# An antibody Fv against a glutaredoxin domain-containing protein

Target, a glutaredoxin domain-containing protein: MKVEMYTLSTCPWCNKTKEFFKEKNIDFNYIDYDLADDEEKKRIIADMRQSAGQTSFPFVKIDDEVVVGYDIDKYEELIAKAS

Starting Fv: VH: EVKLEESGGGLVQPGGSMKLSCAASGFDISLYAMDWVRQSPEKGLEWVAEIMDKGYGYAIHYAESVKGRFTVSRDDSKSSVYLQMNSLRAEDTGIYYCSGNDGYYWGQGTLVTVSA VL: QVVLTQSPGIMSASPGEKVTITCSASSSVSYMYWFQQKPGTSPKLWIYSTSNLASGVPARFRGSGSGTSYSLTISRMEAEDAATYYCQQFDDNTWTFGGGTKLEIK

Predicted starting complex, target first:
């Protein structure tokens, strides 16, 4: 199972999302949008719009599925599917 | 360059009303929760209100001390956040800051003085 | 509602001295944030998510802690570090600040 996310470095919902995956012992990668350079920022926004039509954080990809925002129930649903 | 600029502060009598504005430039506020934080010598920094971004349905939260008296709003097309303050009290006196990205961005503040 | 208590309220340190400022939470919190404020200016994010230095923050600063006990440490005090430091945490829907620690240079 591959978990990747776009986050903001100081966002509390982003931190809660990271903590959720840590508590489940699920490895994840993330990019802090607010710390990225201009080209990376453009790429991230384009990806968010193309894949979900939204630019809100946290932006979570679990395999090929996208969850926009902090949504524990949706994360658990997708984790159960991947298992 | 990133800038948040608060305006609309001044002197007001107890029971009065005042509207604060926060204008953003150099970043896209539509991506962030936006907050109002105030500061006084007696209480230090005190969070006042938050309006979330579109992904959270623009959900609004207030500190208990201002609930029912203050209204936060945003207009992402104008890159602006507002705080309507009604039924003002002496204890509402302070410097009011606009903050974005959960404290990553701050304006310089606008002074609100509630005094008879 | 979590209450954050900072200690000490005010302190002085000589150049080169190690400084430790503490922030105690009334119940367990997952992350602590620290802000620096100098007179006449707005707060600046200094340390985020407990231990990460904000952009431009000197490497002599360190954040640490977990649960109910958090600290900001300066390994070697410099004159420019004189400021008020606030700890802050996020509840589900609110922000909570500590009362601040005023750090003065001797």
């Amino acid at each position: 199972m591959k978990v990747e996310m776009y986050t903001l470095s100081t966002c509390p919902w982003c931190n809660k999302t990271k903590e959720f995956f840590k508590e489940k012992n699920i490895d994840f990668n993330y990019i802090d949008y607010d710390l990225a350079d201009d080209e990376e920022k453009k790429r991230i926004i384009a990806d968010m719009r193309q894949s979900a039509g939204q630019t809100s954080f946290p932006f979570v990809k679990i395999d090929d599925e996208v969850v926009v925002g902090y949504d524990i129930d949706k994360y658990e649903e997708l984790i159960a599917k991947a298992s | 360059e990133v800038k948040l600029e608060e305006s609309g502060g001044g002197l007001v009598q107890p029971g009065g009303s005042m509207k604060l504005s926060c204008a953003a430039s150099g970043f896209d506020i539509s991506l962030y929760a936006m907050d109002w934080v105030r500061q006084s010598p007696e209480k230090g920094l005190e969070w006042v209100a938050e309006i979330m971004d579109k992904g959270y349905g623009y959900a609004i939260h207030y500190a208990e001390s201002v609930k029912g008296r203050f209204t936060v709003s945003r207009d992402d097309s104008k890159s602006s956040v507002y705080l309507q303050m009604n039924s003002l009290r002496a204890e509402d006196t302070g410097i009011y800051y606009c903050s974005g990205n959960d404290g990553y961005y701050w304006g310089q503040g606008t002074l609100v003085t509630v005094s008879a | 509602q979590v209450v954050l208590t900072q200690s000490p309220g005010i302190m002085s340190a000589s150049p080169g001295e190690k400084v430790t400022i503490t922030c105690s939470a009334s119940s367990s919190v997952s992350y602590m944030y620290w802000f620096q404020q100098k007179p006449g200016t707005s707060p600046k994010l200094w340390i985020y998510s407990t231990s990460n230095l904000a952009s431009g923050v000197p490497a002599r600063f360190r954040g640490s802690g977990s649960g109910t006990s958090y600290s900001l440490t300066i390994s070697r005090m410099e004159a420019e570090d004189a400021a008020t430091y606030y700890c802050q945490q996020f509840d589900d829907n609110t922000w909570t600040f500590g009362g601040g620690t005023k750090l003065e240079i001797k």

All the structures and binding outcomes here come from computation, and none has been measured.

## CDR-L3 and the heavy-chain loops

The first design makes the change L:N93->I in CDR-L3. (H: and L: mark the antibody's heavy and light chains, each numbered sequentially, and residues without a prefix are the target's.) The starting Fv is our template, the design to beat, and it cannot be placed reliably on the target, so we cannot say what L:N93 touches. By the model's reckoning, the variant is a weaker binder than the template. Its placement is just as uncertain, which leaves no contacts to explain the result.

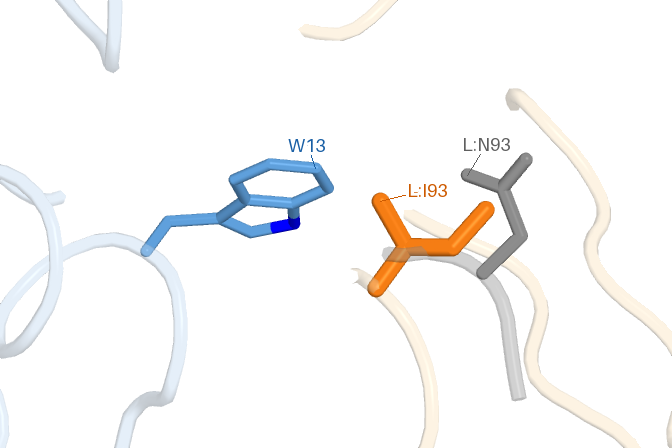
L:N93->I near the target's W13, with the old side chain in gray, the new one in orange and target residues in blue. Here and below, any dashes link polar atoms that lie close in one sampled model; the text goes by what most predictions agree on, which may be fewer bonds.

Next, H:D102->E lengthens an acidic side chain in CDR-H3 whose partners are also unknown. Predicted affinity goes down. Keeping the charge and adding a methylene does nothing to settle the complex.

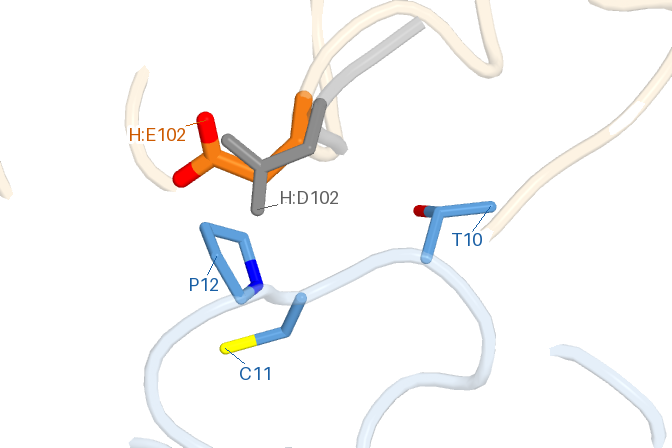
H:D102->E with the target's T10, C11 and P12.

In CDR-H1, H:L31->N trades a leucine with no assignable contacts for a small amide. The change is predicted to hurt binding. Losing hydrophobic surface could be the reason, but there is no dependable structure to check that against.

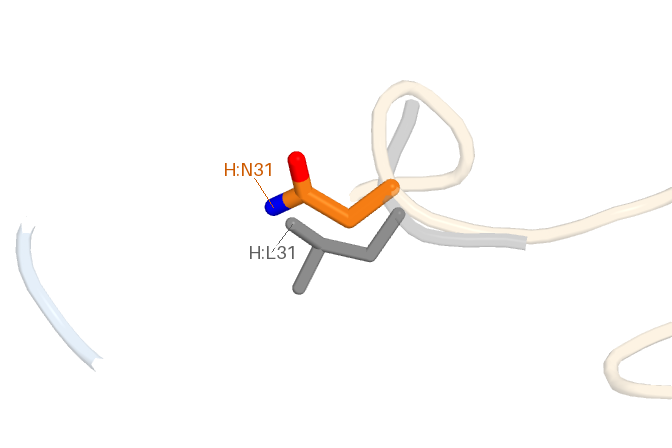
H:L31->N, with the old binder laid onto the new pose and no target residue close enough to draw.

H:D53->A removes a carboxylate from CDR-H2, again with no known partner. The computed affinity is compromised, and the Fv still has no well-defined position on the target.

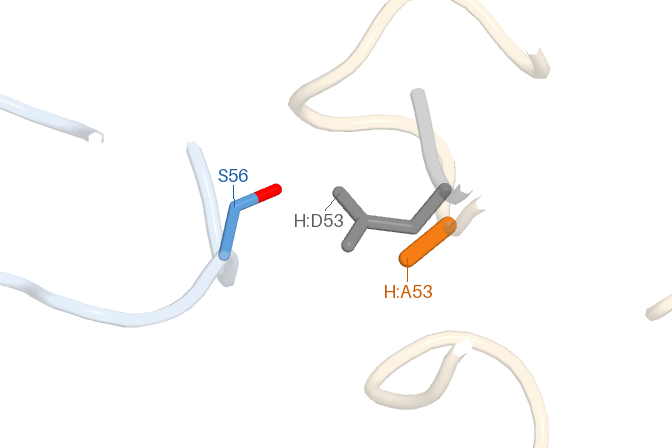
H:D53->A with the target's S56.

H:D53->E keeps that same carboxylate but moves it farther from the backbone. The predicted verdict is a loss, and the docking remains unresolved. Since alanine and glutamate both fall short, aspartate's charge and short reach may matter together.

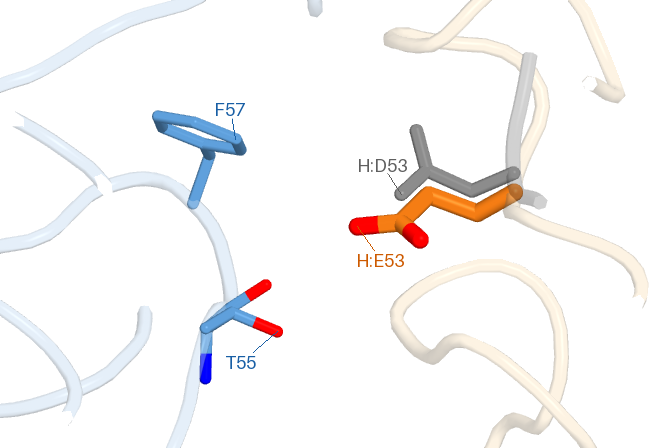
H:D53->E with the target's T55 and F57, the old binder laid onto the new pose.

## The face around P12

Still on the starting Fv, L:Y31->Q replaces a CDR-L1 tyrosine, whose contacts are undefined, with a slimmer, flexible amide. The modelled complex is likely tighter than the template's. We now have a credible pose, in which L:Q31 lies against P12 and hydrogen bonds to its backbone. Proline has no backbone NH, so its carbonyl must be the acceptor, and glutamine is a suitable donor. That bond plausibly helps fix the Fv in place. This design becomes the template.

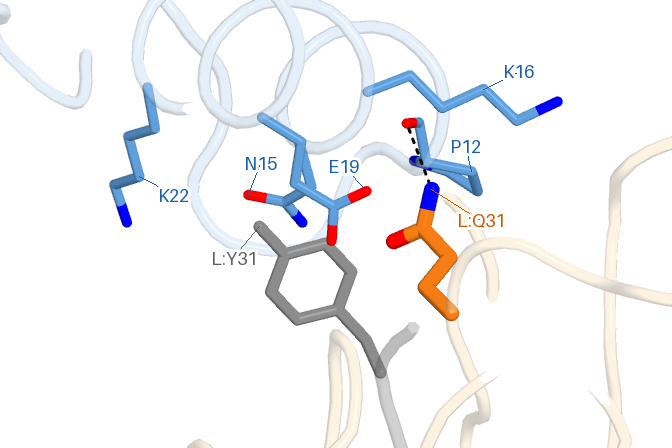
L:Y31->Q with the target's P12, N15, K16, E19 and K22.

The next design combines H:Y32->P in CDR-H1 with H:Y104->W in CDR-H3. In the template, H:Y32 rests on L8 and H:Y104 on T10. The model makes this variant a weaker binder, and its pose is no longer trustworthy. Proline could distort its loop, or tryptophan could be too bulky beside T10, but the pair does not tell us which is responsible.

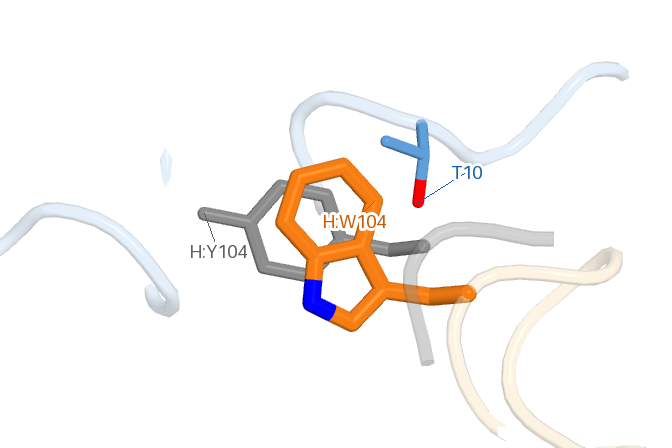
H:Y104->W, one of the design's two changes, with the target's T10.

L:Q31->D puts a short acid in place of the glutamine that packs against P12 and bonds to its backbone. Predicted affinity falls, and the complex loses its definition. A charged aspartate cannot donate a hydrogen bond to a carbonyl, as glutamine and tyrosine can, and it may also be unwelcome near the target's E19.

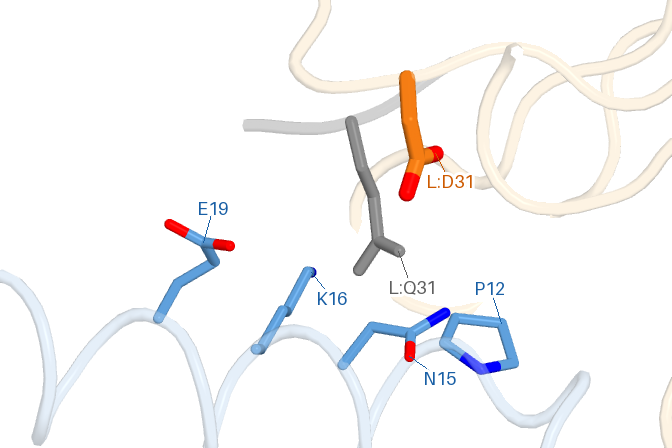
L:Q31->D with the target's P12, N15, K16 and E19.

In CDR-L3, L:F90->D replaces a phenyl ring that contacts P12 and W13. The change is expected to hurt binding, and no reliable pose emerges. My reading is that a carboxylate is costly to bury against these largely nonpolar rings. The loss of the phenyl group could also contribute, and this design does not separate the two effects.

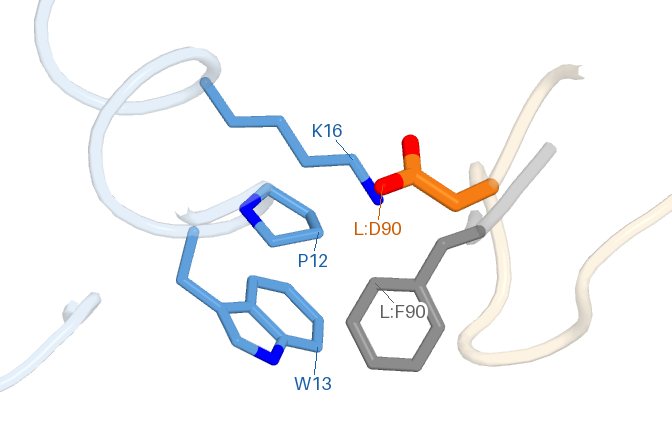
L:F90->D with the target's P12, W13 and K16.

H:D102->F changes the CDR-H3 aspartate, which in the current template sits against C11 and P12. The computed affinity is greatly improved. H:F102 has the same neighbors, so the difference probably lies in the chemistry: an aromatic face suits cysteine and proline, whereas an acid, aspartate or glutamate alike, gives up its water with little in return. Nearby, H:Y104 gains contact with D34 and L35 and a hydrogen bond to the D34 backbone, while L:F90 comes away from W13. The new template carries both L:Q31 and H:F102.

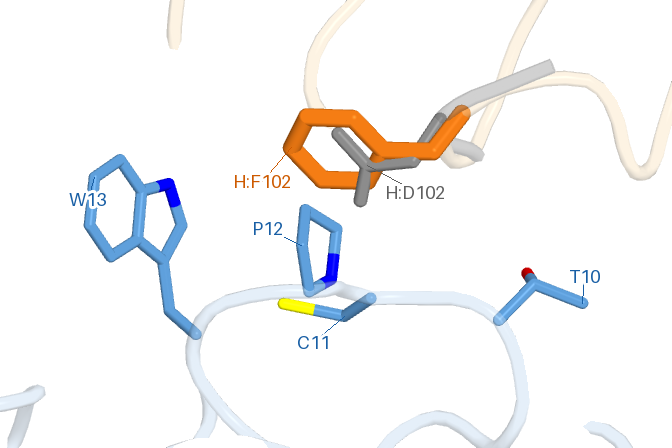
H:D102->F with the target's T10, C11, P12 and W13.

Now H:F102->L is paired with L:S49->G in CDR-L2. The phenylalanine covers C11 and P12, and the serine contacts N15. The predicted verdict is a heavy loss. H:L102 keeps P12 but misses C11, and L:G49 only grazes N15. Next door, H:N101 loses its hydrogen bonds to T10 and its packing against L8. New contacts from H:L31 to T55, H:Y56 to G69 and L:Y33 to P12 do not compensate. Leucine may be a poor substitute for a flat ring, letting CDR-H3 shift, though the glycine could share the blame.

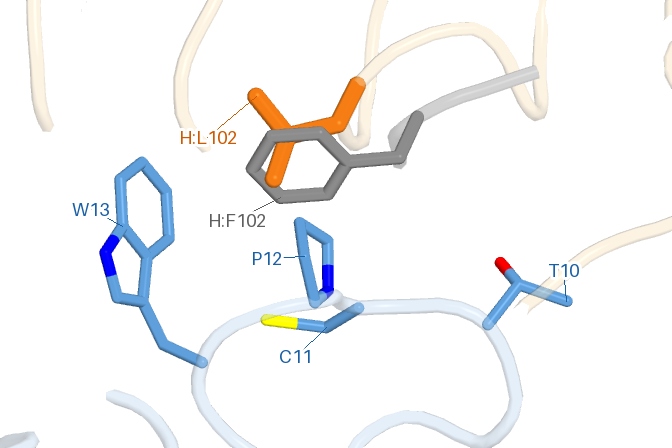
H:F102->L, one of the design's two changes, with the target's T10, C11, P12 and W13.

## T10, D34 and the light-chain flank

H:Y104->H shrinks the ring that contacts T10, D34 and L35 and bonds to the D34 backbone. The modelled complex is likely about as tight as the template's. H:H104 gives up L35, but it packs against and hydrogen bonds to T10 and D34, and H:L31 picks up T55. This looks like an even exchange between polar rings that can each donate to D34. The template keeps its tyrosine.

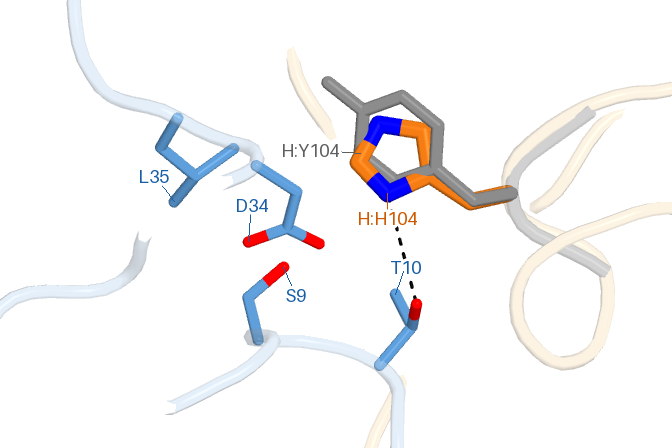
H:Y104->H with the target's S9, T10, D34 and L35.

The following design makes H:Y104->E along with the framework change L:Y48->Q. H:Y104 spans T10, D34 and L35 as before, and L:Y48 lies over S9 and T10. By the model's estimate, the variant binds more weakly than the template. H:E104 still touches T10 and D34, but it brings a negative charge close to that aspartate and loses both L35 and the backbone bond. L:Q48 stays on T10 and bonds to the S9 backbone. Repulsion from D34 is the likeliest explanation, although neither change is tested alone.

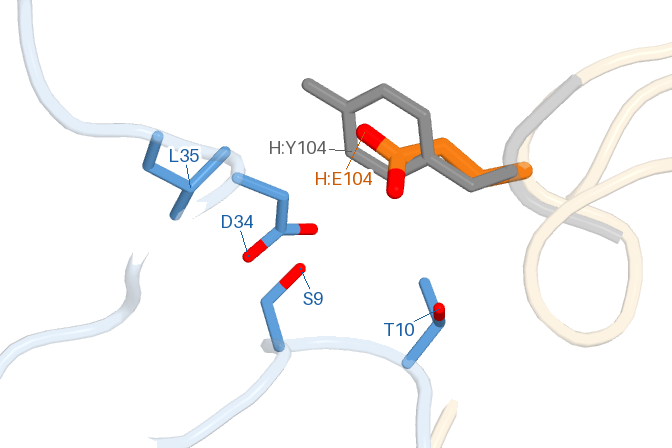
H:Y104->E, one of the design's two changes, with the target's S9, T10, D34 and L35.

L:Q31->Y restores the original tyrosine, here together with L:Y48->S. The outgoing glutamine holds P12 by packing and a backbone hydrogen bond, and L:Y48 covers S9 and T10. Predicted affinity stays about the same. L:Y31 reaches along the helix to N15 and E19, hydrogen bonding to E19, while L:S48 hardly reaches S9 and T10. Elsewhere, H:Y56 gains a bond to the Y70 backbone, and L:S49 swaps packing on N15 for a hydrogen bond. H:G55 loses its bond to S56, and L:L45 leaves T10.

These gains and losses seem to cancel. Tyrosine is evidently workable at L:31 in this setting, so glutamine's earlier advantage may depend on the rest of the interface. The template is unchanged.

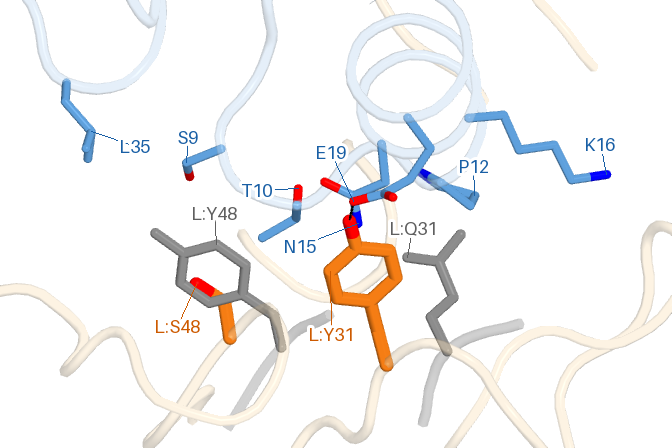
L:Q31->Y and L:Y48->S with the target's S9, T10, P12, N15, K16, E19 and L35.

H:N101->Q in CDR-H3 comes with L:F90->S in CDR-L3. The asparagine packs against L8, bonds to T10 through backbone and side chain, and also bonds to D34. The phenylalanine now touches only P12. The pair is predicted to help binding. H:Q101 preserves those hydrogen bonds and packs against D34 instead of L8, while L:S90 merely brushes P12 and W13. H:F102 extends onto W13, and H:Y56 meets G69 and bonds to the Y70 backbone, though H:Y104 lets go of D34 and L35.

The longer amide may fit better between T10 and D34, and the small serine may make room for H:F102, but neither can be credited alone. Serine's being tolerated suggests that the earlier trouble with L:D90 was its charge, although that template lacked H:F102. Both changes are kept.

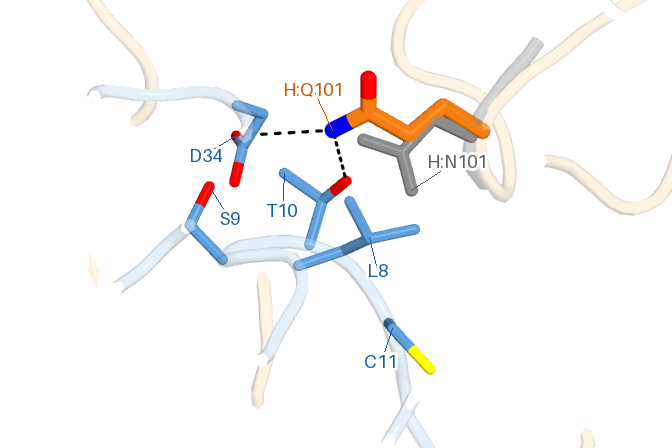
H:N101->Q, one of the design's two changes, with the target's L8, S9, T10, C11 and D34.

## What the target asks of a binder

The best design carries L:Y31->Q, H:D102->F, H:N101->Q and L:F90->S. It has a confidently modelled interface and is predicted to bind far better than the starting Fv.

Its sequence is: VH: EVKLEESGGGLVQPGGSMKLSCAASGFDISLYAMDWVRQSPEKGLEWVAEIMDKGYGYAIHYAESVKGRFTVSRDDSKSSVYLQMNSLRAEDTGIYYCSGQFGYYWGQGTLVTVSA VL: QVVLTQSPGIMSASPGEKVTITCSASSSVSQMYWFQQKPGTSPKLWIYSTSNLASGVPARFRGSGSGTSYSLTISRMEAEDAATYYCQQSDDNTWTFGGGTKLEIK

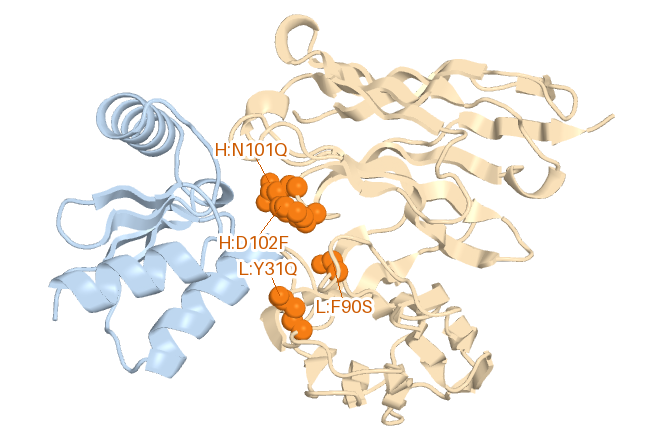
The whole final complex, with the target in pale blue, the binder in pale orange and the side chains that differ from the start as orange spheres.

Above all, the predictions favor an aromatic ring at H:102 over the target's C11, P12 and W13. Beside it, they favor an amide at H:101 that bridges T10 and D34. At L:31 they prefer a long, neutral hydrogen-bond donor, with glutamine engaging P12 and N15. A small neutral residue will do at L:90 in this company, and H:104 accepts tyrosine or histidine.

Around this core, the model has L:Y33, L:L45 and L:Y48 gathered on T10, L:S49 on N15, L:N93 on W13, and L:D91 in a salt bridge with K16. On the heavy-chain side, H:Y32 rests on L8, and H:L31 packs against Y33, I45 and T55. H:D53 and H:G55 bond to S56, and H:Y56 to the backbones of F57 and Y70. Several of these residues are never varied, so their importance is inferred from the structure alone.

The predictions argue against acids facing the P12 patch, at H:102, L:31 or L:90, and probably against one at H:104 beside D34. They also favor leaving H:L31, H:D53 and L:N93 as they are, though that evidence comes from poorly defined complexes.